Q: Which surface of the target does this nanobody cover? The target is a DUF982 domain-containing protein from Rhizobium, possibly just one domain of it.

Target: MGKKDIGKFQPVRIKLGGRFRVVRTVHHAYKLMVTEWPIHDGPALYRAEVTCLDAFNDATPAAEVRKKFLVAASEAHLEYVV

Starting nanobody: QVQLVESGGGSVQAGGSLRLSCAASGNTFSINGMGWFRQAPGKEREGVAALNIVIDIAYYADSVKGRFTVSLDNAKNTVYLQMNSLKPEDTALYYCAADTLGFSTRRFERPKADYWGQGTQVTVSA

The two are predicted to dock like this:
């Protein structure tokens, strides 16, 4: 049993604070949403944050987080590349 | 539901210290952030110090950095605010707050939280 990257998903490149970040994990997506996100409210942001918490508890796959994260990025008018 | 009970407020002269406590009870397993906000008479409520428990980071108002420290005792579901070098402008009603999403920069600055205590008064005389 090797070390696993729990909560890993296909990367998203997202522009935050004027530069691109490569986001590969639930933890990283969550951290960006709570520390660097440009809007403070939004239904997509809320759902993405809840989905991250569910993923930390093994209640949803990391791929679901990626999907919700991209919807939240669109809500916030953030540029991203998949 | 979550209930929050603050304690430790009081009167102190400038330069003094106080330690606030806030015990959480109820469905505390859902809490991913705890912290402190304050409101002076005629002012809007503002964030003082708060923790995001999920990623283990703290937010502080610029006016309290270096003087106040927020900490958590997970075993007791209790958040603390150590307030040193108190100034008259720190006089306010201090509220404990808890959040199910974990605090963010935005939720700290709004301010916004899911649960609020009734507040404890801190008065700092010159």

A: It covers two helical stretches of the target, H27 to T35 and Y46 to F56, and the loop between them, which includes H40. The nanobody's CDR2 lies mainly against the first helix, while CDR3 reaches both helices and the loop. Numbering is sequential along each chain, with no antibody scheme. All structures and binding effects here are computed predictions, not laboratory measurements. Each variant is compared with the baseline, the best design up to that point.

Q: What does R106V do?

A: The binder's R106, in CDR3, hydrogen-bonds to the backbone of target W37 and rests against I39 and H40. With valine, predicted affinity is about the same, so the baseline stays. V106 touches only H40, which suggests that arginine's extra contacts add little overall.

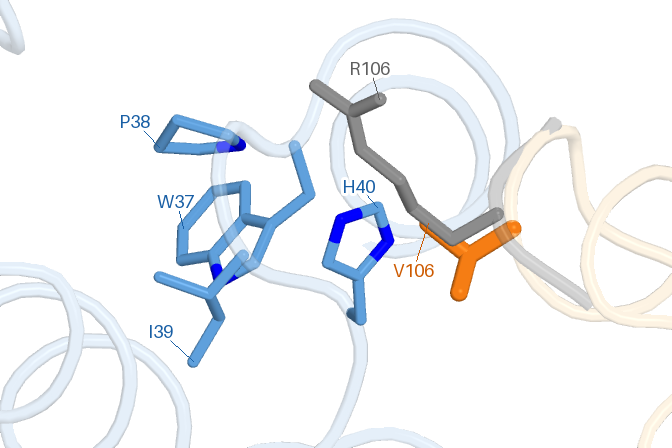
R106V beside target W37, P38, I39 and H40, with the old side chain in gray, the new one in orange and target residues in blue. Only one of the repeated predictions is pictured each time, with dashes for its possible hydrogen bonds; a bond that most other predictions lack is treated as absent in the text.

Q: And R110H, further along CDR3?

A: R110 lies against target H40, hydrogen-bonds to it and forms a salt bridge with D41. The predicted effect is neutral, and arginine stays. H110 has no lasting contact, and binder L101 and R106 lose touch with target E49 and I39, respectively. The contacts don't explain why this costs so little.

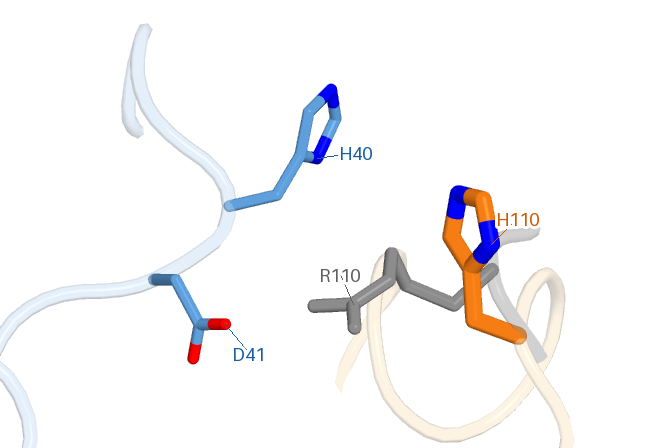
R110H with target H40 and D41.

Q: What about L101D together with K112I?

A: Both are in CDR3. L101 sits against target Y46 and E49 while its backbone hydrogen-bonds to Y30, and K112 forms a salt bridge with target D41. This variant is far less likely to bind, by the model, and cannot be placed reliably on the target. Aspartate near E49 may be repelled, and isoleucine cannot pair with D41, but the two effects can't be separated.

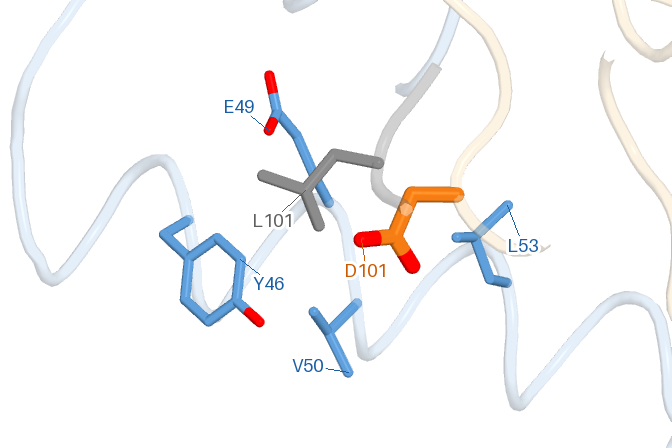
L101D with target Y46, E49, V50 and L53.

Q: How does R106I fare?

A: It replaces the arginine that reaches target W37, I39 and H40. Expected affinity is essentially unchanged, as is the baseline. Isoleucine keeps the I39 and H40 contacts without the hydrogen bond to W37, again suggesting that this bond is dispensable.

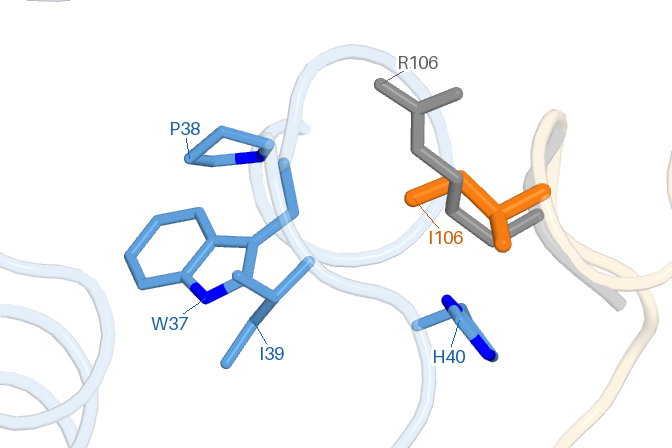
R106I beside the target loop from W37 to H40.

Q: And R106K?

A: This swaps the same arginine, with its three loop contacts, for another positive residue. The modelled interface improves, and R106K enters the baseline. Lysine touches only target H40, so the contacts don't account for the gain. Perhaps a slimmer side chain that keeps the charge suits this loop better than arginine, valine or isoleucine.

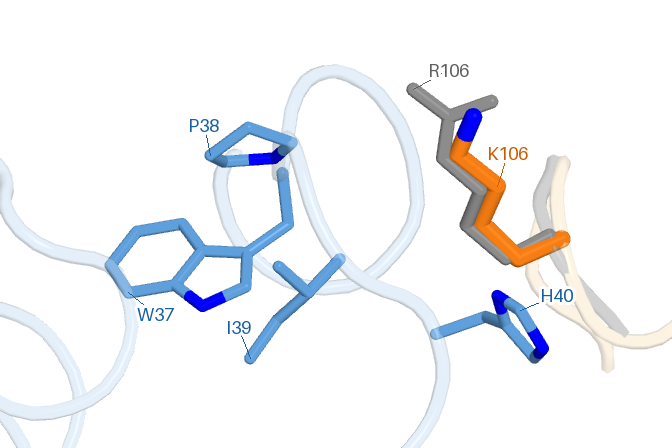
R106K beside the target loop from W37 to H40.

Q: What happens with T100V plus R107F?

A: In CDR3, T100 just grazes target L53, and R107 forms a salt bridge with target E49. The pair is expected to reduce affinity sharply. V100 still grazes L53, while F107 finds no stable partner. Binder T105 gains contact with target T35, but binder Y59 loses its hydrogen bond to target V34. The missing salt bridge is a plausible cause, though T100V may contribute.

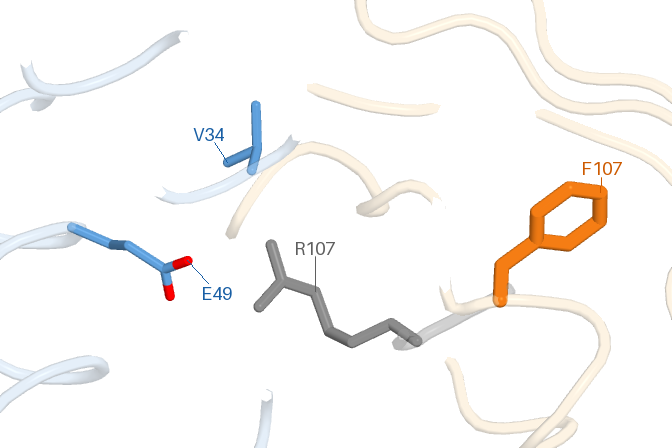
R107F with target V34 and E49.

Q: What about V54W with R110Y?

A: V54, in CDR2, nestles against target Y30 and F56. R110 at this point touches target H40 and pairs with D41. The predicted effect is negative. Yet W54 spreads across target V26, H27, Y30, C52, L53 and F56, and binder L101 now reaches target V50. Y110 keeps H40 but loses the salt bridge. Either mutation could be responsible, and the wider contact does not yield a net gain.

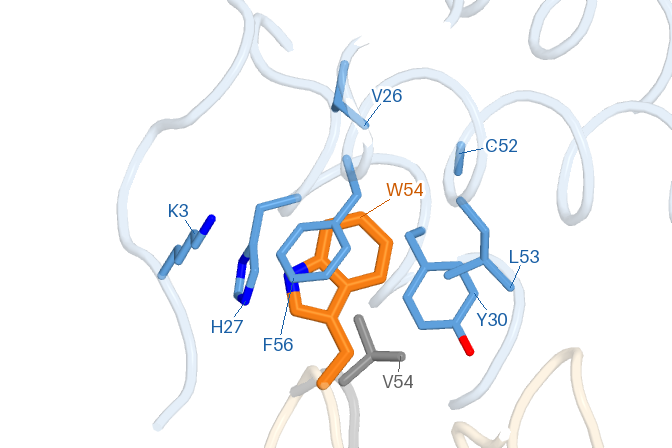
V54W among target residues including H27, Y30, L53 and F56.

Q: And R107Y by itself?

A: This replaces the arginine paired with target E49. The modelled interface deteriorates badly, leaving no dependable binding orientation. Tyrosine can hydrogen-bond but has no positive charge, so this single mutation suggests that the salt bridge is an anchor.

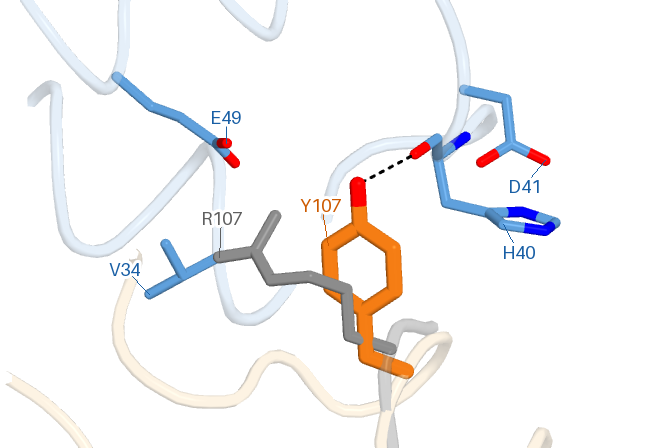
R107Y with target V34, H40, D41 and E49.

Q: What does K112Y do?

A: In the current baseline, K112 no longer holds a steady contact with the target. The mutation is expected to reduce affinity. Tyrosine makes no lasting contact either, so the contacts leave this unexplained.

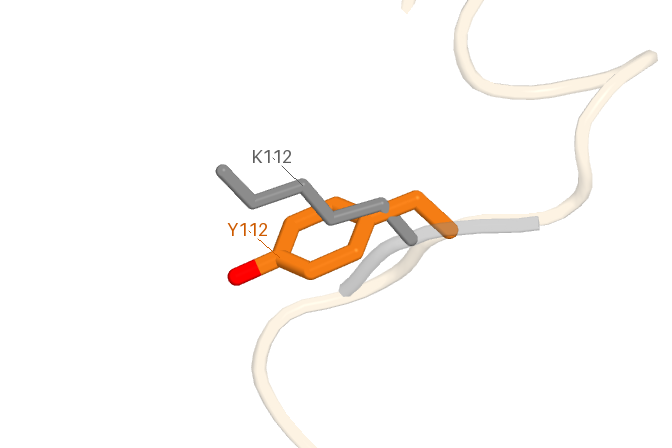
K112Y, with no target residue near enough to draw.

Q: How about G102E?

A: G102, in CDR3, only brushes target Y30. The predicted effect is strongly negative, and no convincing bound arrangement emerges. There may be no room for a side chain, or the loop may need glycine's backbone freedom. The added negative charge could also be unwelcome.

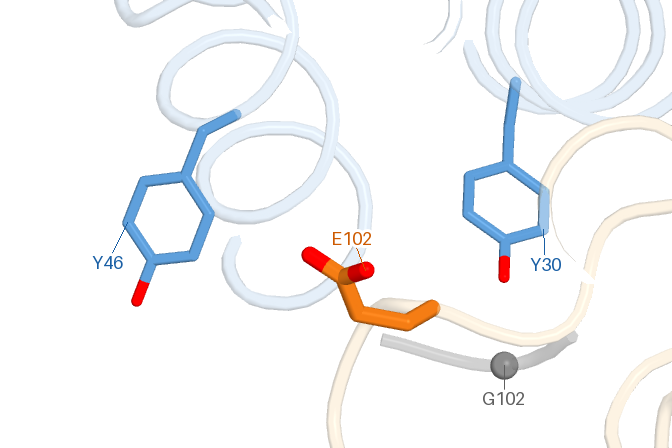
G102E with target Y30 and Y46, the variant overlaid on the earlier design's pose.

Q: What comes of L101V?

A: L101 contacts target Y46 and E49, with its backbone bonded to Y30. With valine, the nanobody is less likely to bind, by the model. V101 keeps all of those contacts and adds target L53, so no lost partner explains it. A shorter side chain that branches near the backbone may fill the space less well.

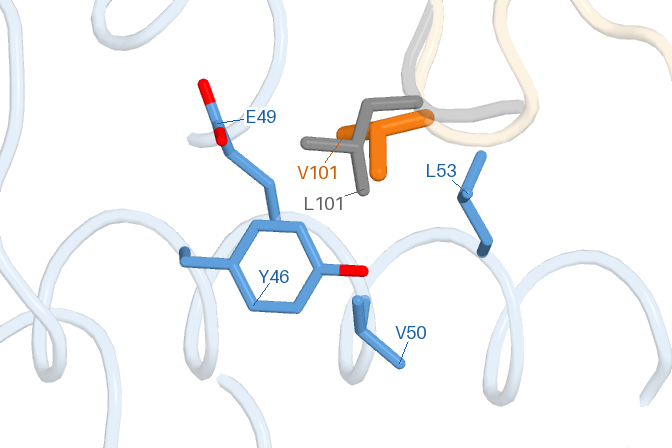
L101V with target Y46, E49, V50 and L53.

Q: And L101F?

A: This puts a ring where leucine meets target Y46 and E49. The modelled interface deteriorates severely. F101 keeps leucine's contacts and adds target V50 and L53, but the nanobody shifts. Its I31 and M34 now touch target M1, and its N32 hydrogen-bonds to target K4, while its Y59, S104 and T105 lose their interactions with target V34. The bulkier ring may lever the binder away from that residue.

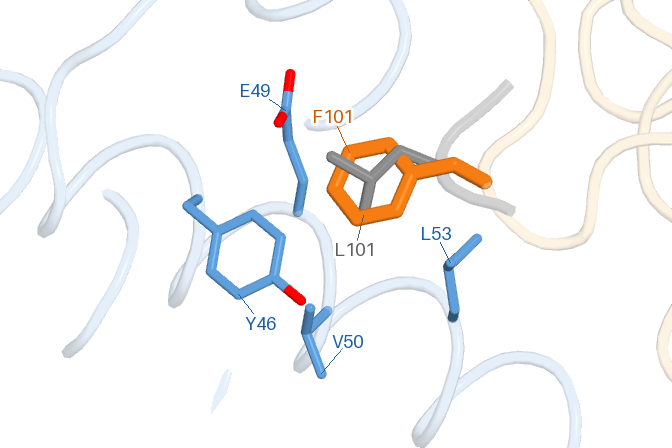
L101F with target Y46, E49, V50 and L53.

Q: What about P111G combined with K112Y?

A: Neither P111 nor K112, both in CDR3, has a stable target contact. Together the mutations are expected to enhance affinity, and both join R106K in the baseline. G111 has no steady partner, but Y112 now lies against target H40. Binder T105 also gains packing against target T35, and K106 against target P38. Since K112Y alone is unfavorable, replacing rigid proline with glycine probably lets the loop bring tyrosine to the target. P111G is not tried alone, so its independent effect is unknown.

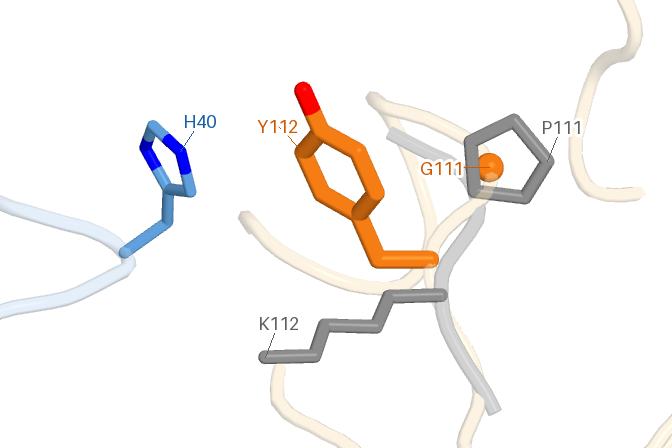
P111G and K112Y with target H40.

Q: What does I57M do in CDR2?

A: I57 makes only glancing contact with target T35. The predicted effect is negative. Methionine does settle against T35, so closer contact alone is not enough. The cost of ordering its flexible side chain may outweigh the benefit.

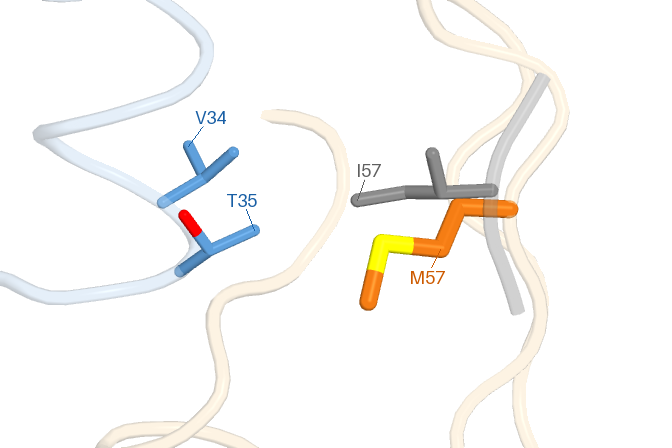
I57M with target V34 and T35.

Q: And R110W?

A: In this baseline, R110 simply rests against target H40. Tryptophan is expected to reduce affinity. It touches H40 too, so the contacts give no clear reason, although its large, rigid ring may fit the loop less comfortably.

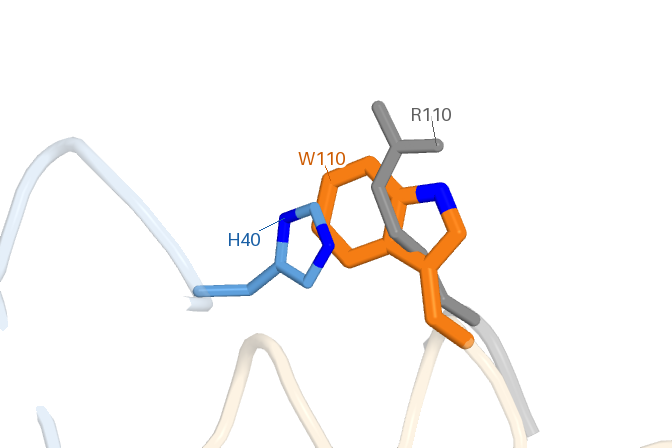
R110W with target H40.

Q: How does I57Y fare?

A: It replaces the isoleucine that skims target T35. This variant is more likely to bind, by the model, and I57Y is carried forward. Tyrosine presses against T35, the same partner methionine finds. The difference may be shape, since a flat, rigid ring can cover the helix surface with less loss of freedom.

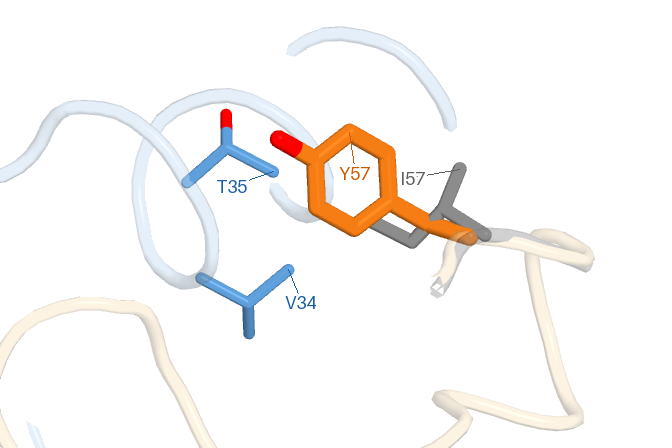
I57Y with target V34 and T35.

Q: What happens with Y59W plus L101F?

A: Y59, in CDR2, hydrogen-bonds to the backbone of target V34, and L101 contacts target Y30, Y46 and E49. The modelled interface deteriorates greatly. W59 touches V34 without the hydrogen bond, and F101 keeps leucine's contacts and adds target V50. Binder R107 loses its E49 salt bridge, along with the packing and backbone hydrogen bond it has by now at target H40. L101F is harmful alone on an earlier baseline and may explain much of this, leaving the share of Y59W uncertain.

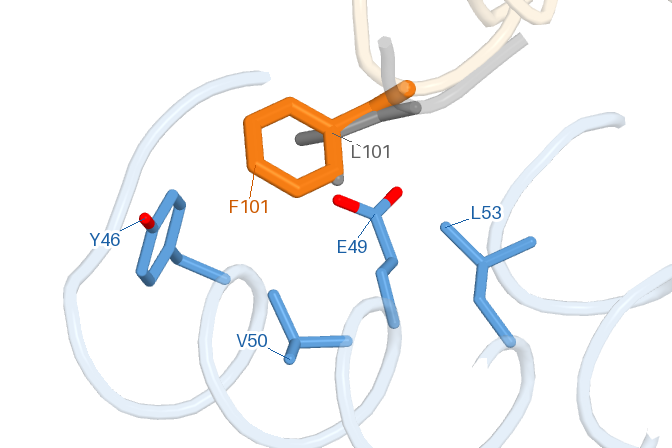
L101F beside target Y46, E49, V50 and L53.

Q: And R110P?

A: R110 still leans on target H40. Proline is expected to reduce affinity by a wide margin. It has no lasting contact, and other interactions go too: binder T105 packing with target T35, K106 with target P38, and the R107 hydrogen bond to target H40. Histidine also gives up this position's contacts in the starting design, at no clear cost, so proline's backbone constraint probably distorts CDR3.

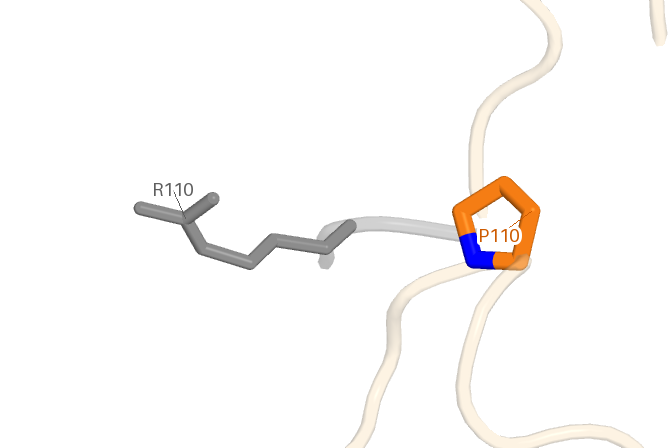
R110P, with the old binder overlaid on the new pose and no target residue near enough to draw.

Q: Which design comes out best overall?

A: The one carrying I57Y, R106K, P111G and K112Y. It is far more likely to bind than the starting nanobody, by the model, and its interface is predicted with confidence.

Final nanobody: QVQLVESGGGSVQAGGSLRLSCAASGNTFSINGMGWFRQAPGKEREGVAALNIVIDYAYYADSVKGRFTVSLDNAKNTVYLQMNSLKPEDTALYYCAADTLGFSTKRFERGYADYWGQGTQVTVSA

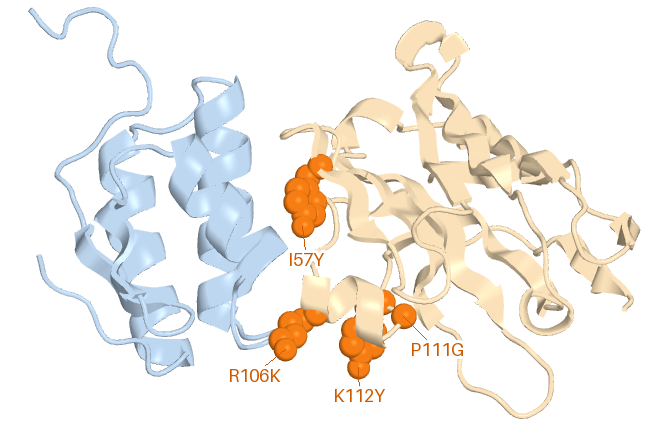
The final complex, with the target in pale blue, the binder in pale orange and the side chains that differ from the start as orange spheres.

Q: So what does this target want from a binder?

A: Along the first helix, the predictions favor nonpolar packing held by hydrogen bonds. Binder V54 and I55 cover target Y30 and its surroundings, and N52 hydrogen-bonds to it. Binder S104 touches target V34, while Y59 and T105 bond to that residue's backbone. Against target T35, tyrosine at binder position 57 is preferred to isoleucine or methionine.

At the second helix, they favor a medium-sized hydrophobic residue, leucine, at binder position 101, with glycine beside it at 102 and a positive arginine at 107 to pair with target E49. Around target H40, they favor lysine at binder position 106, arginine at 110, and glycine at 111 together with tyrosine at 112.

The predictions argue against an aromatic residue at 107, glutamate at 102, valine or phenylalanine at 101 and probably aspartate there too, and proline or tryptophan at 110. They also warn against adding bulk just to gain contacts, especially when it loosens the binder's hold on target V34 or E49.